A phenylalanine on an exposed strand marks the middle of this site on an archaeal Holliday junction resolvase, an enzyme that cuts four-way DNA junctions. The binder is a nanobody, numbered sequentially along its chain. The structures and binding effects here may look reasonable, but all are computed and none is measured.

The target: MGKLKRGIAEEYLYKNKLQKSGNFVFRVAGSLSPADLIVVTKDKVKFIQVKYTKKKCYYFSRFDIEEWKNLKKLKEWNPNIEIEFVIIFKRGMGKKPRIVILRPSVDELPKKVEIPKD

The starting design: QVKLEESGGGLVQAGGSLRLSCAASGRTFSNYIMGWFRQTPGKERELVAAISPDGRDTHYADSVKGRFTISRDNAKSTVYLQMNSLKPEDTAVYYCAAFDLVTGNWYWGPGTQVTVSS

This is the structural model for those sequences.
Amino acid sequence: MGKLKRGIAEEYLYKNKLQKSGNFVFRVAGSLSPADLIVVTKDKVKFIQVKYTKKKCYYFSRFDIEEWKNLKKLKEWNPNIEIEFVIIFKRGMGKKPRIVILRPSVDELPKKVEIPKD
Amino acid sequence: QVKLEESGGGLVQAGGSLRLSCAASGRTFSNYIMGWFRQTPGKERELVAAISPDGRDTHYADSVKGRFTISRDNAKSTVYLQMNSLKPEDTAVYYCAAFDLVTGNWYWGPGTQVTVSS
């Protein structure tokens, strides 16, 4: 009697989307990796943390803030590493999800992000 | 702090096979994403294949899919590249590489020459 953890299916869908662009994308257990997805290219590695919600707004938790700080620290130490937070807003049956991507130029995480308008 | 050494390169006729090995010395082999890169003179190095720490997730460049197989034996701290149906365009120096997910550092072997004659 297994069931999907919250957001795992969305991680795999996003992984598959990235792979269609020709990227080598790994999903690695949290005990071994600071991020959910690892994109490897010939000269760069991107760490992607995936967040999921069914709501119209995503509020960043203390855990999210700590994760962001740890990823930024890794980037500071290793300039050929890229980092992203990816927020996936699920919209229900038959509708495509909306995605917000946050990148290293963001000094601090905002309090929240809203689902992008249609 | 891992030292990598490739073996198994050489001269082979088109249509033939070779198996490359990469032995790792040092700590924590099971924590690394392992990869094979190749480079011909005058060209940028190409990411050929990569494999997750547990060996379950593998990726290949389009140019080698169906012909090359990456695998690893964590008990022996070794990664392999089985190369079948070799073509002259596979001629290159092949490099074993390890990516440490914790530190963000890459480690490289010295490379092994593969030459495929027509």
């Amino acid at each position: 009697m297994g069931k999907l953890k919250r957001g795992i299916a969305e991680e795999y869908l996003y992984k598959n989307k990235l792979q269609k662009s020709g990227n080598f994308v790994f999903r690695v257990a949290g005990s071994l990796s600071p991020a959910d997805l690892i994109v490897v290219t010939k000269d760069k590695v991107k760490f992607i943390q995936v967040k999921y919600t069914k709501k119209k707004c995503y509020y960043f938790s203390r855990f999210d803030i700590e994760e962001w700080k740890n990823l930024k620290k890794l980037k500071e130490w290793n300039p050929n590493i890229e980092i992203e937070f990816v927020i996936i807003f699920k919209r229900g049956m038959g509708k495509k999800p909306r995605i917000v991507i946050l990148r290293p130029s963001v000094d601090e995480l905002p309090k929240k992000v809203e689902i992008p308008k249609d | 702090q891992v030292k990598l050494e490739e073996s198994g390169g050489g001269l082979v006729q088109a249509g033939g096979s070779l198996r490359l090995s990469c032995a790792a010395s040092g700590r924590t082999f099971s924590n690394y994403i392992m990869g094979w890169f190749r480079q011909t003179p005058g060209k940028e190095r190409e990411l050929v294949a990569a494999i997750s720490p547990d060996g379950r997730d593998t990726h290949y460049a389009d140019s080698v899919k169906g012909r090359f197989t990456i695998s690893r034996d964590n008990a022996k701290s070794t990664v392999y590249l089985q190369m079948n149906s070799l073509k002259p365009e596979d001629t290159a120096v092949y490099y074993c590489a390890a990516f440490d997910l914790v530190t963000g550092n890459w480690y490289w072997g010295p490379g092994t020459q593969v030459t495929v004659s027509s």

That phenylalanine is the target's F26, and the binder's I33, A50, S52, D57 and H59 gather around it. CDR3 covers the target's neighboring I38, V40, V45 and F47, while framework E44 forms a salt bridge with target K42. Each variant is built on the best design so far and compared with it.

We begin with N31F+D57E. In CDR1, N31 grazes target L32; in CDR2, D57 lies against target F26 and pairs with K15. If you make these edits, predicted binding goes up, and both carry forward. F31 now rests on L32, and E57 keeps the aspartate's contacts while adding a hydrogen bond to the target's R27 backbone. A larger nonpolar surface and a longer acid could each contribute.

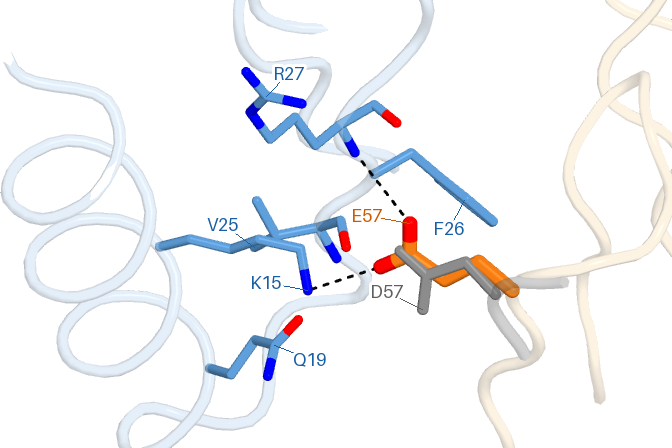
D57E beside target K15, F26 and R27, with the old side chain gray, the new one orange and the target's residues blue. Only one of the repeated predictions is pictured each time, with dashes for its possible hydrogen bonds; the text counts only contacts that most of the models share.

P53V replaces the CDR2 proline that sits against target V28. It likely disfavors complex formation, and strongly. The valine loses V28 and only brushes target L32. Later designs do well without the V28 contact, so the proline's hold on the loop's shape may matter more.

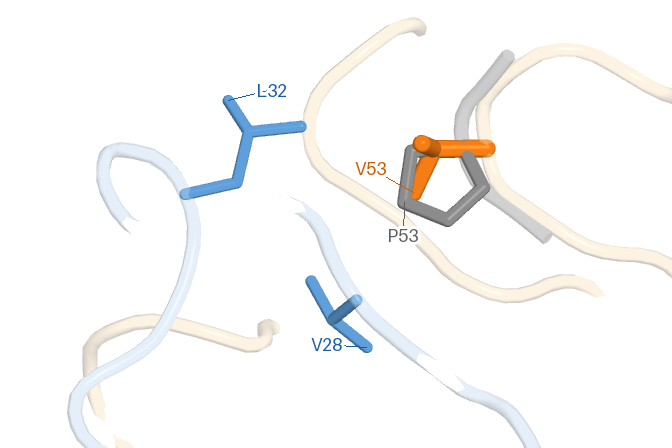
P53V with target V28 and L32.

S52V+G104S changes a serine touching target F26 and a CDR3 glycine lightly contacting target L74, N78 and I81. The binder is now predicted to bind much less readily. It cannot be placed reliably on the target, so there are no new contacts to read. Either small residue may occupy a spot with little room to spare.

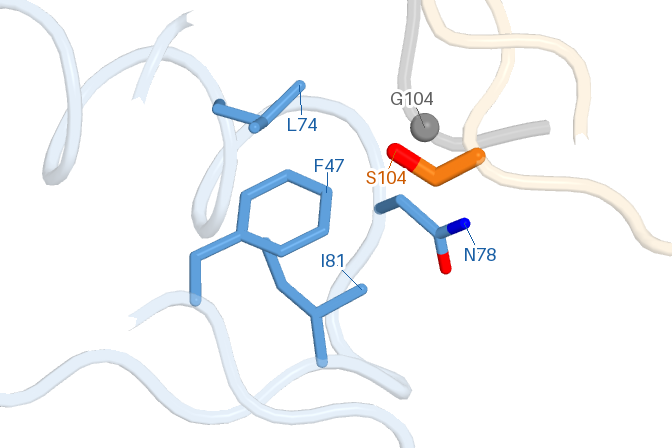
G104S with target F47, L74, N78 and I81.

S52R+F99T changes the same serine along with F99, whose ring in CDR3 covers target V45 and F47. With these edits, computed binding drops sharply. R52 keeps F26 and hydrogen-bonds to the target's R27 backbone, while E57 loses that bond and P53 leaves V28. T99 retains only V45. The arginine may be displacing its neighbors, though the threonine could share the blame.

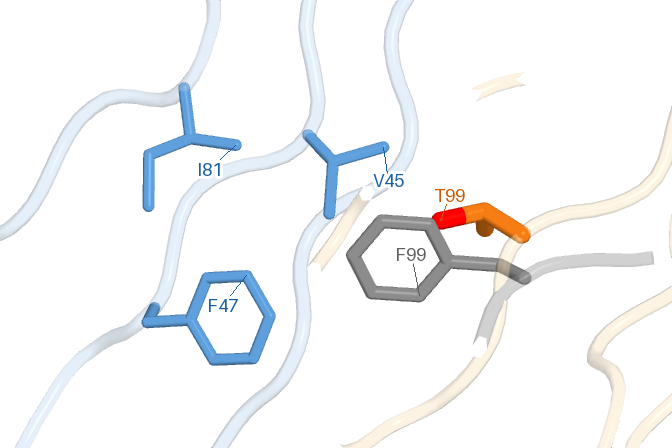
F99T with target V45, F47 and I81.

E57Y+H59A removes the glutamate paired with target K15 and a histidine that spans target Q19, F24, V25 and F26 and hydrogen-bonds to V25's backbone. The pair is expected to disfavor the complex heavily. No dependable binding arrangement emerges. Tyrosine cannot supply the charge, nor alanine the side-chain hydrogen bond, so the binder plausibly loses its grip along the strand.

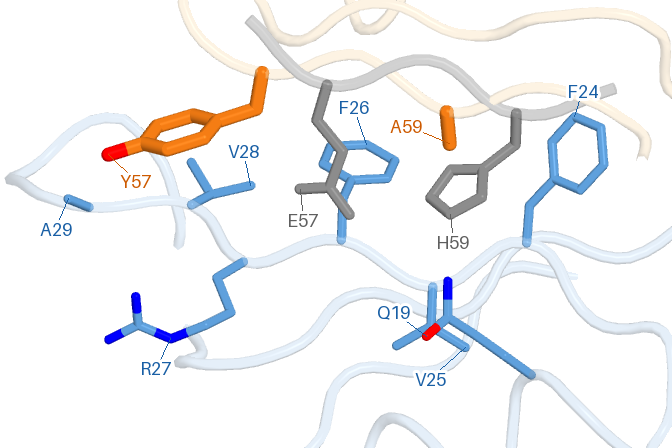
E57Y+H59A with target Q19, F24, V25, F26 and R27.

L101Y+G104Q enlarges the CDR3 leucine lying on target V28 and I38, and the glycine near target L74, N78 and I81. In the model, this nanobody binds far less readily. Its position on the target is uncertain; perhaps the loop cannot accommodate the added bulk.

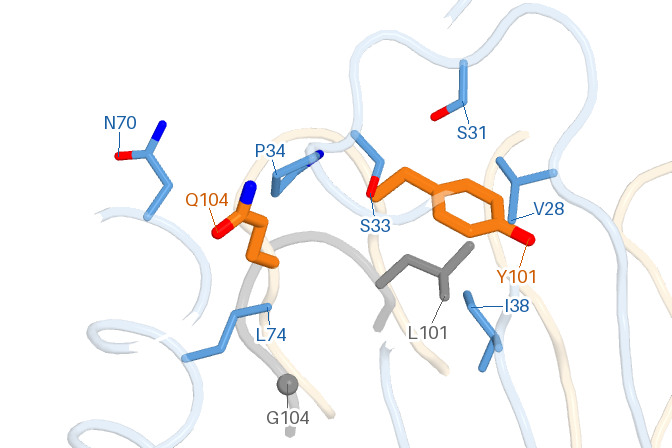
L101Y+G104Q with target V28, S33, I38 and L74.

I51V+E57L trims a CDR2 isoleucine that skims target F26 and replaces the glutamate bonded to target K15 and R27. Make these edits and predicted binding falls steeply. The binder finds no convincing placement. Leucine can form neither of the glutamate's polar bonds, which makes it my suspect, although I51V is not tested alone.

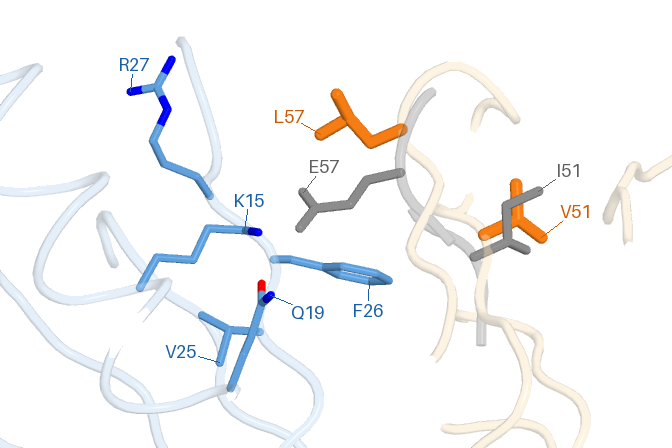
I51V+E57L with target K15, F26 and R27.

F99L, on its own, exchanges the ring over target V45 and F47 for a branched aliphatic side chain. It likely favors complex formation and joins the best design so far. L99 keeps V45 and gives up F47. The binder's P53 moves from target V28 to L32, L101 also leaves V28 and gains a backbone hydrogen bond to target S33, and N105 bonds to target N78. The smaller residue seems to let CDR3 settle differently.

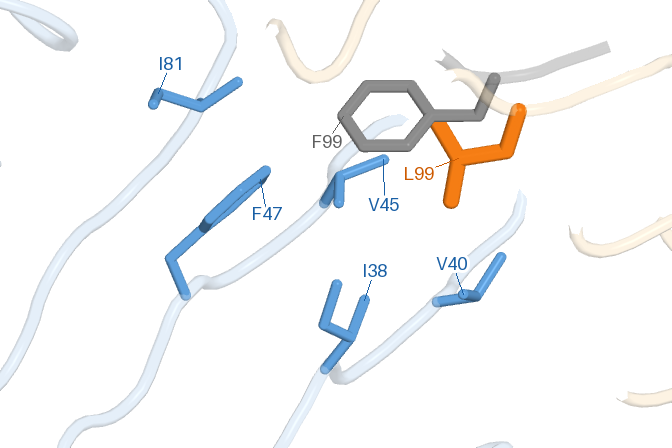
F99L with target I38, V40, V45 and F47.

F31V+L101R alters two residues touching target L32, with L101 also bonded through its backbone to target S33. The binder is predicted to bind about as before, so neither edit is kept. V31 has no lasting contact, but R101 preserves the backbone bond and leans on S33. The binder's V102 takes up L32 as P53 leaves it, which may compensate.

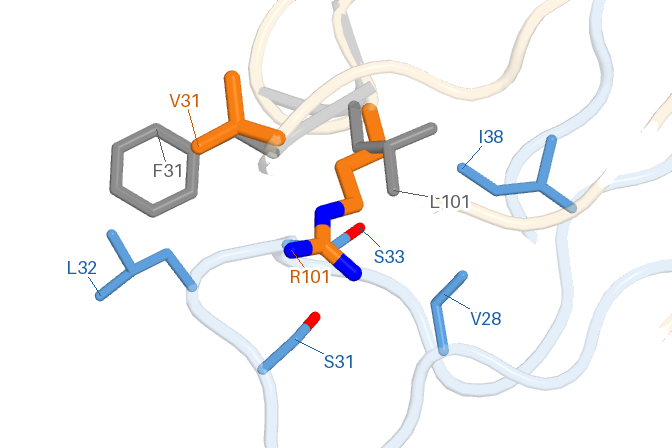
F31V+L101R with target V28, L32, S33 and I38.

A50R puts a long, charged side chain in CDR2 where alanine meets target F24 and F26. If you make it, modelled binding goes down a long way. No trustworthy complex results. A methyl group fits against those rings, whereas arginine probably has neither space nor a partner for its charge.

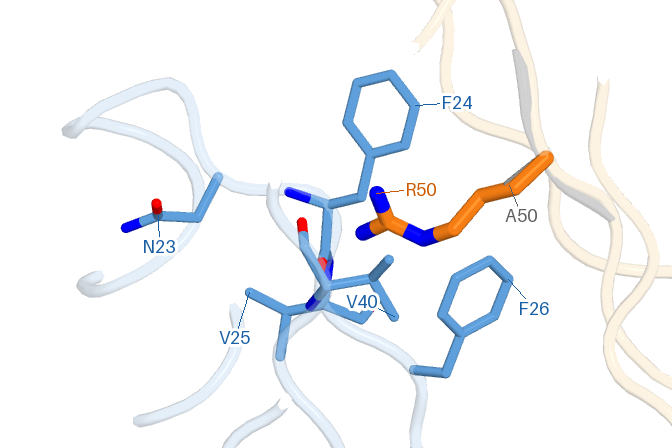
A50R, laid onto the earlier design's pose, with target F24, F26 and V40.

T103V swaps a hydroxyl for a methyl at a CDR3 residue whose backbone hydrogen-bonds to target N78. It likely leaves complex formation essentially unaffected, and threonine stays. Valine keeps the bond and adds contact with target L74, suggesting that the main chain does the useful work here.

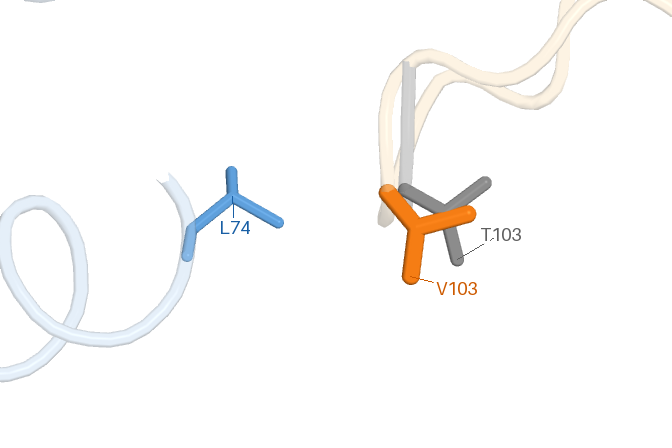
T103V with target L74.

L99V+L101Q shortens the leucine on target V45 and makes the one beside target L32 and S33 polar. The nanobody is expected to bind much as it did, and both leucines remain. V99 still reaches V45. Q101 keeps the S33 backbone bond and adds a hydrogen bond to target S31, while the binder's V102 again takes up L32. Position 101 appears to accept polarity.

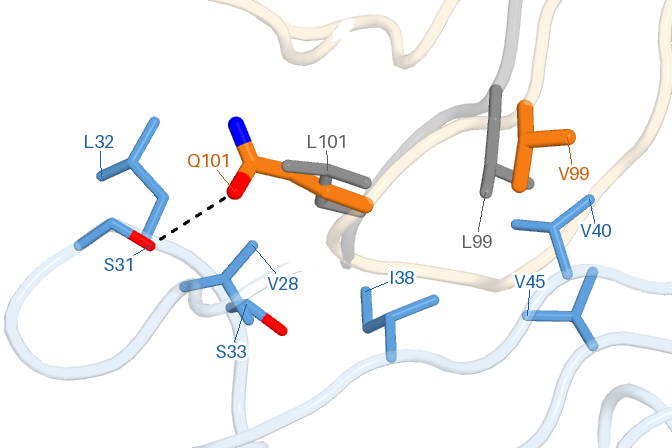
L99V+L101Q with target S31, L32, S33 and V45.

L101F+G104R changes that same L101 and the glycine hovering near target V45, F47, N78 and I81. With this pair, predicted binding declines severely. F101 spreads over target V28, S33, P34 and I38, and R104 over F47, L74 and I81, but the hydrogen bonds from position 101 to S33 and from N105 to N78 disappear. The bulk may push the loop out of register despite the extra contact.

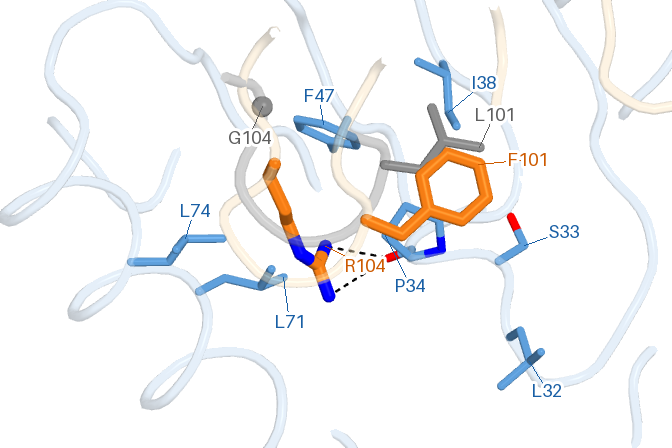
L101F+G104R with target S33, P34, I38, F47 and L74.

S52K+P53V replaces the serine on target F26 and the proline now on target L32. The combination likely disfavors the complex by a wide margin. K52 keeps F26 and bonds to the target's R27 backbone, but V53 hardly reaches L32, H59 loosens against target V25, and L101 loses L32 and its S33 bond. P53V was already costly alone, so the lysine's share is unclear.

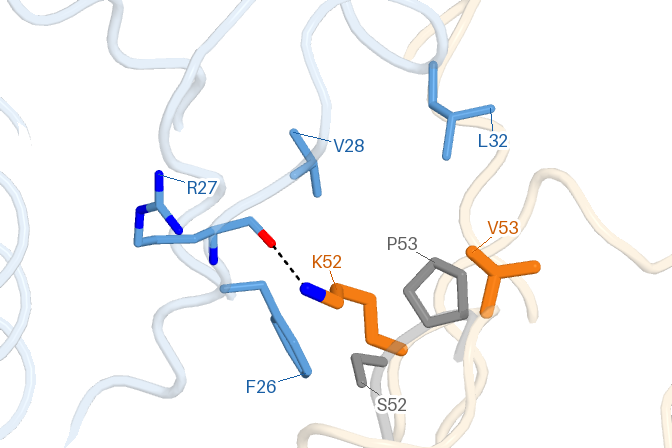
S52K+P53V with target F26, R27, V28 and L32.

D100Y+L101I changes a CDR3 aspartate with no consistent target contact and the leucine at target L32 and S33. The binder is now predicted to bind more readily, and both edits are kept. Y100 only brushes target F47. I101 holds the backbone bond and nestles against L32, S33 and I38, although P53 lets go of L32. Isoleucine may fit this hollow better, or removing an acid near a nonpolar surface may help.

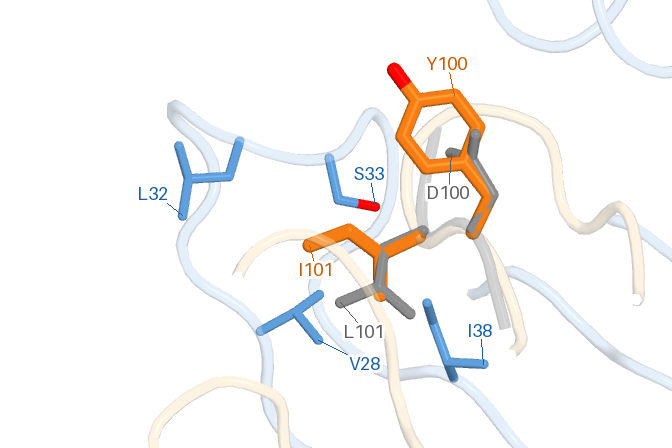
D100Y+L101I with target V28, L32, S33 and I38.

L99Y+G104L enlarges the leucine on target V45 and the glycine, whose backbone now hydrogen-bonds to target N78. If you make both edits, computed binding is far weaker. The model cannot settle on a placement. Crowding is plausible at either position, since leucine outdid an aromatic at 99 and glycine leaves the most room at 104.

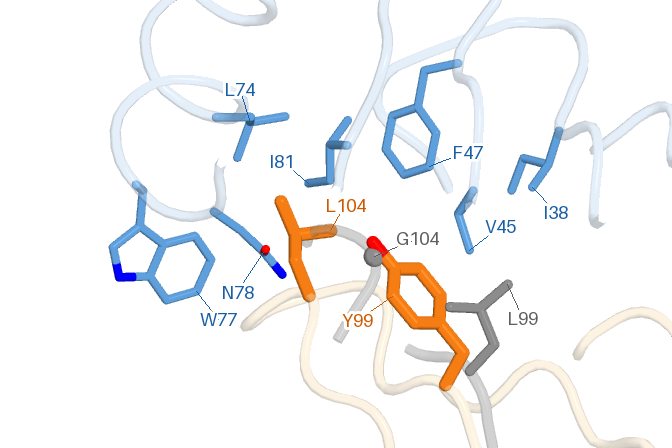
L99Y+G104L with target V45, F47, L74 and N78.

L99P+G104P puts prolines at those same positions, facing target V45 and N78. This likely disfavors complex formation greatly. The binder shifts: P99 meets target V40, P104 only grazes N78, and I101 loses L32 and S33, even as Y100 gains I38 and F47. Proline restricts the backbone and has no amide hydrogen to donate, so the loop probably cannot keep its shape.

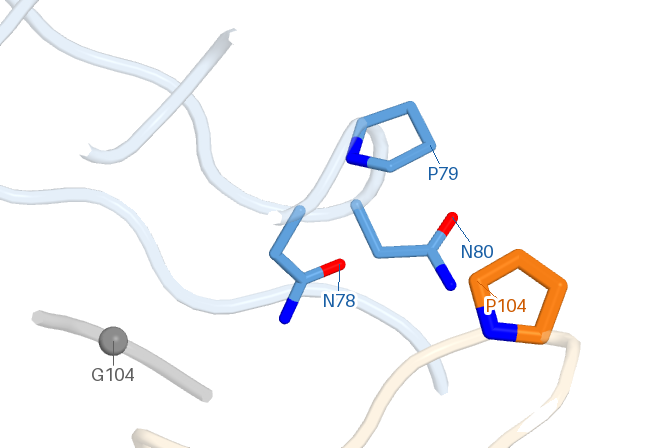
G104P with target N78, P79 and N80, the old binder laid onto the new pose.

V102A+N105K changes a CDR3 valine loosely touching target L32, P34, F47 and L74, and the asparagine bonded to target N78. Predicted binding is about as before, so neither edit is adopted. A102 remains a light contact. K105 trades the N78 bond for contact with target W77, which T103 also reaches, perhaps making up the difference.

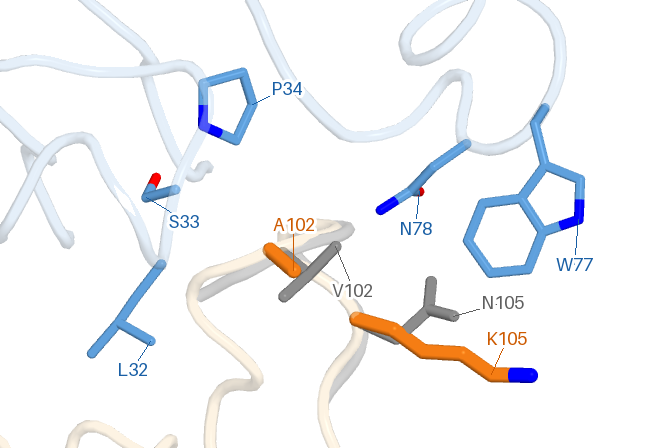
V102A+N105K with target L32, P34, W77 and N78.

The best design overall carries N31F+D57E+F99L+D100Y+L101I. It is predicted to bind far better than the start, with a confidently modelled interface.

Its sequence: QVKLEESGGGLVQAGGSLRLSCAASGRTFSFYIMGWFRQTPGKERELVAAISPDGRETHYADSVKGRFTISRDNAKSTVYLQMNSLKPEDTAVYYCAALYIVTGNWYWGPGTQVTVSS

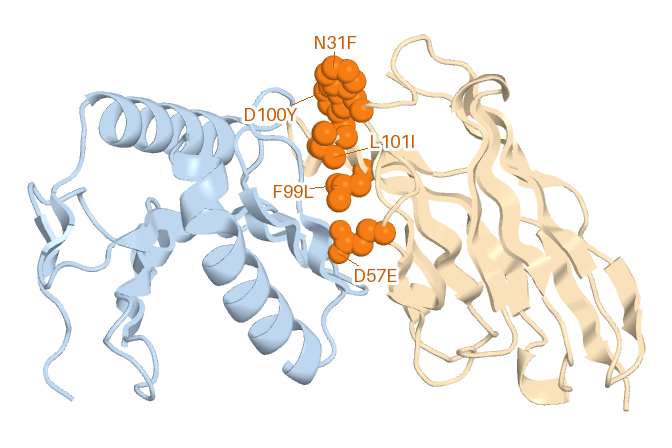
The final complex, target pale blue and binder pale orange, with side chains that differ from the start as orange spheres.

Against the target's F24 and F26, the predictions favor a compact CDR2: alanine at 50, serine at 52 and proline at 53, flanked by glutamate at 57 for target K15 and the R27 backbone, and histidine at 59 for the V25 backbone. The binder's I33, F37, E44, L47 and W106 supply further contacts but are never varied.

In CDR3, the predictions favor a medium aliphatic residue at 99 over target V45, isoleucine at 101 with tyrosine at 100, and glycine at 104, preserving backbone bonds to target S33 and N78. Positions 31, 102, 103 and 105 look more forgiving, and 101 tolerates flexible polar side chains. The edits to avoid are arginine at 50 and valine at 53. Enlarging 52 or 104, removing the acid at 57, or putting an aromatic at 101 also accompanies a large predicted loss every time, though always alongside another edit.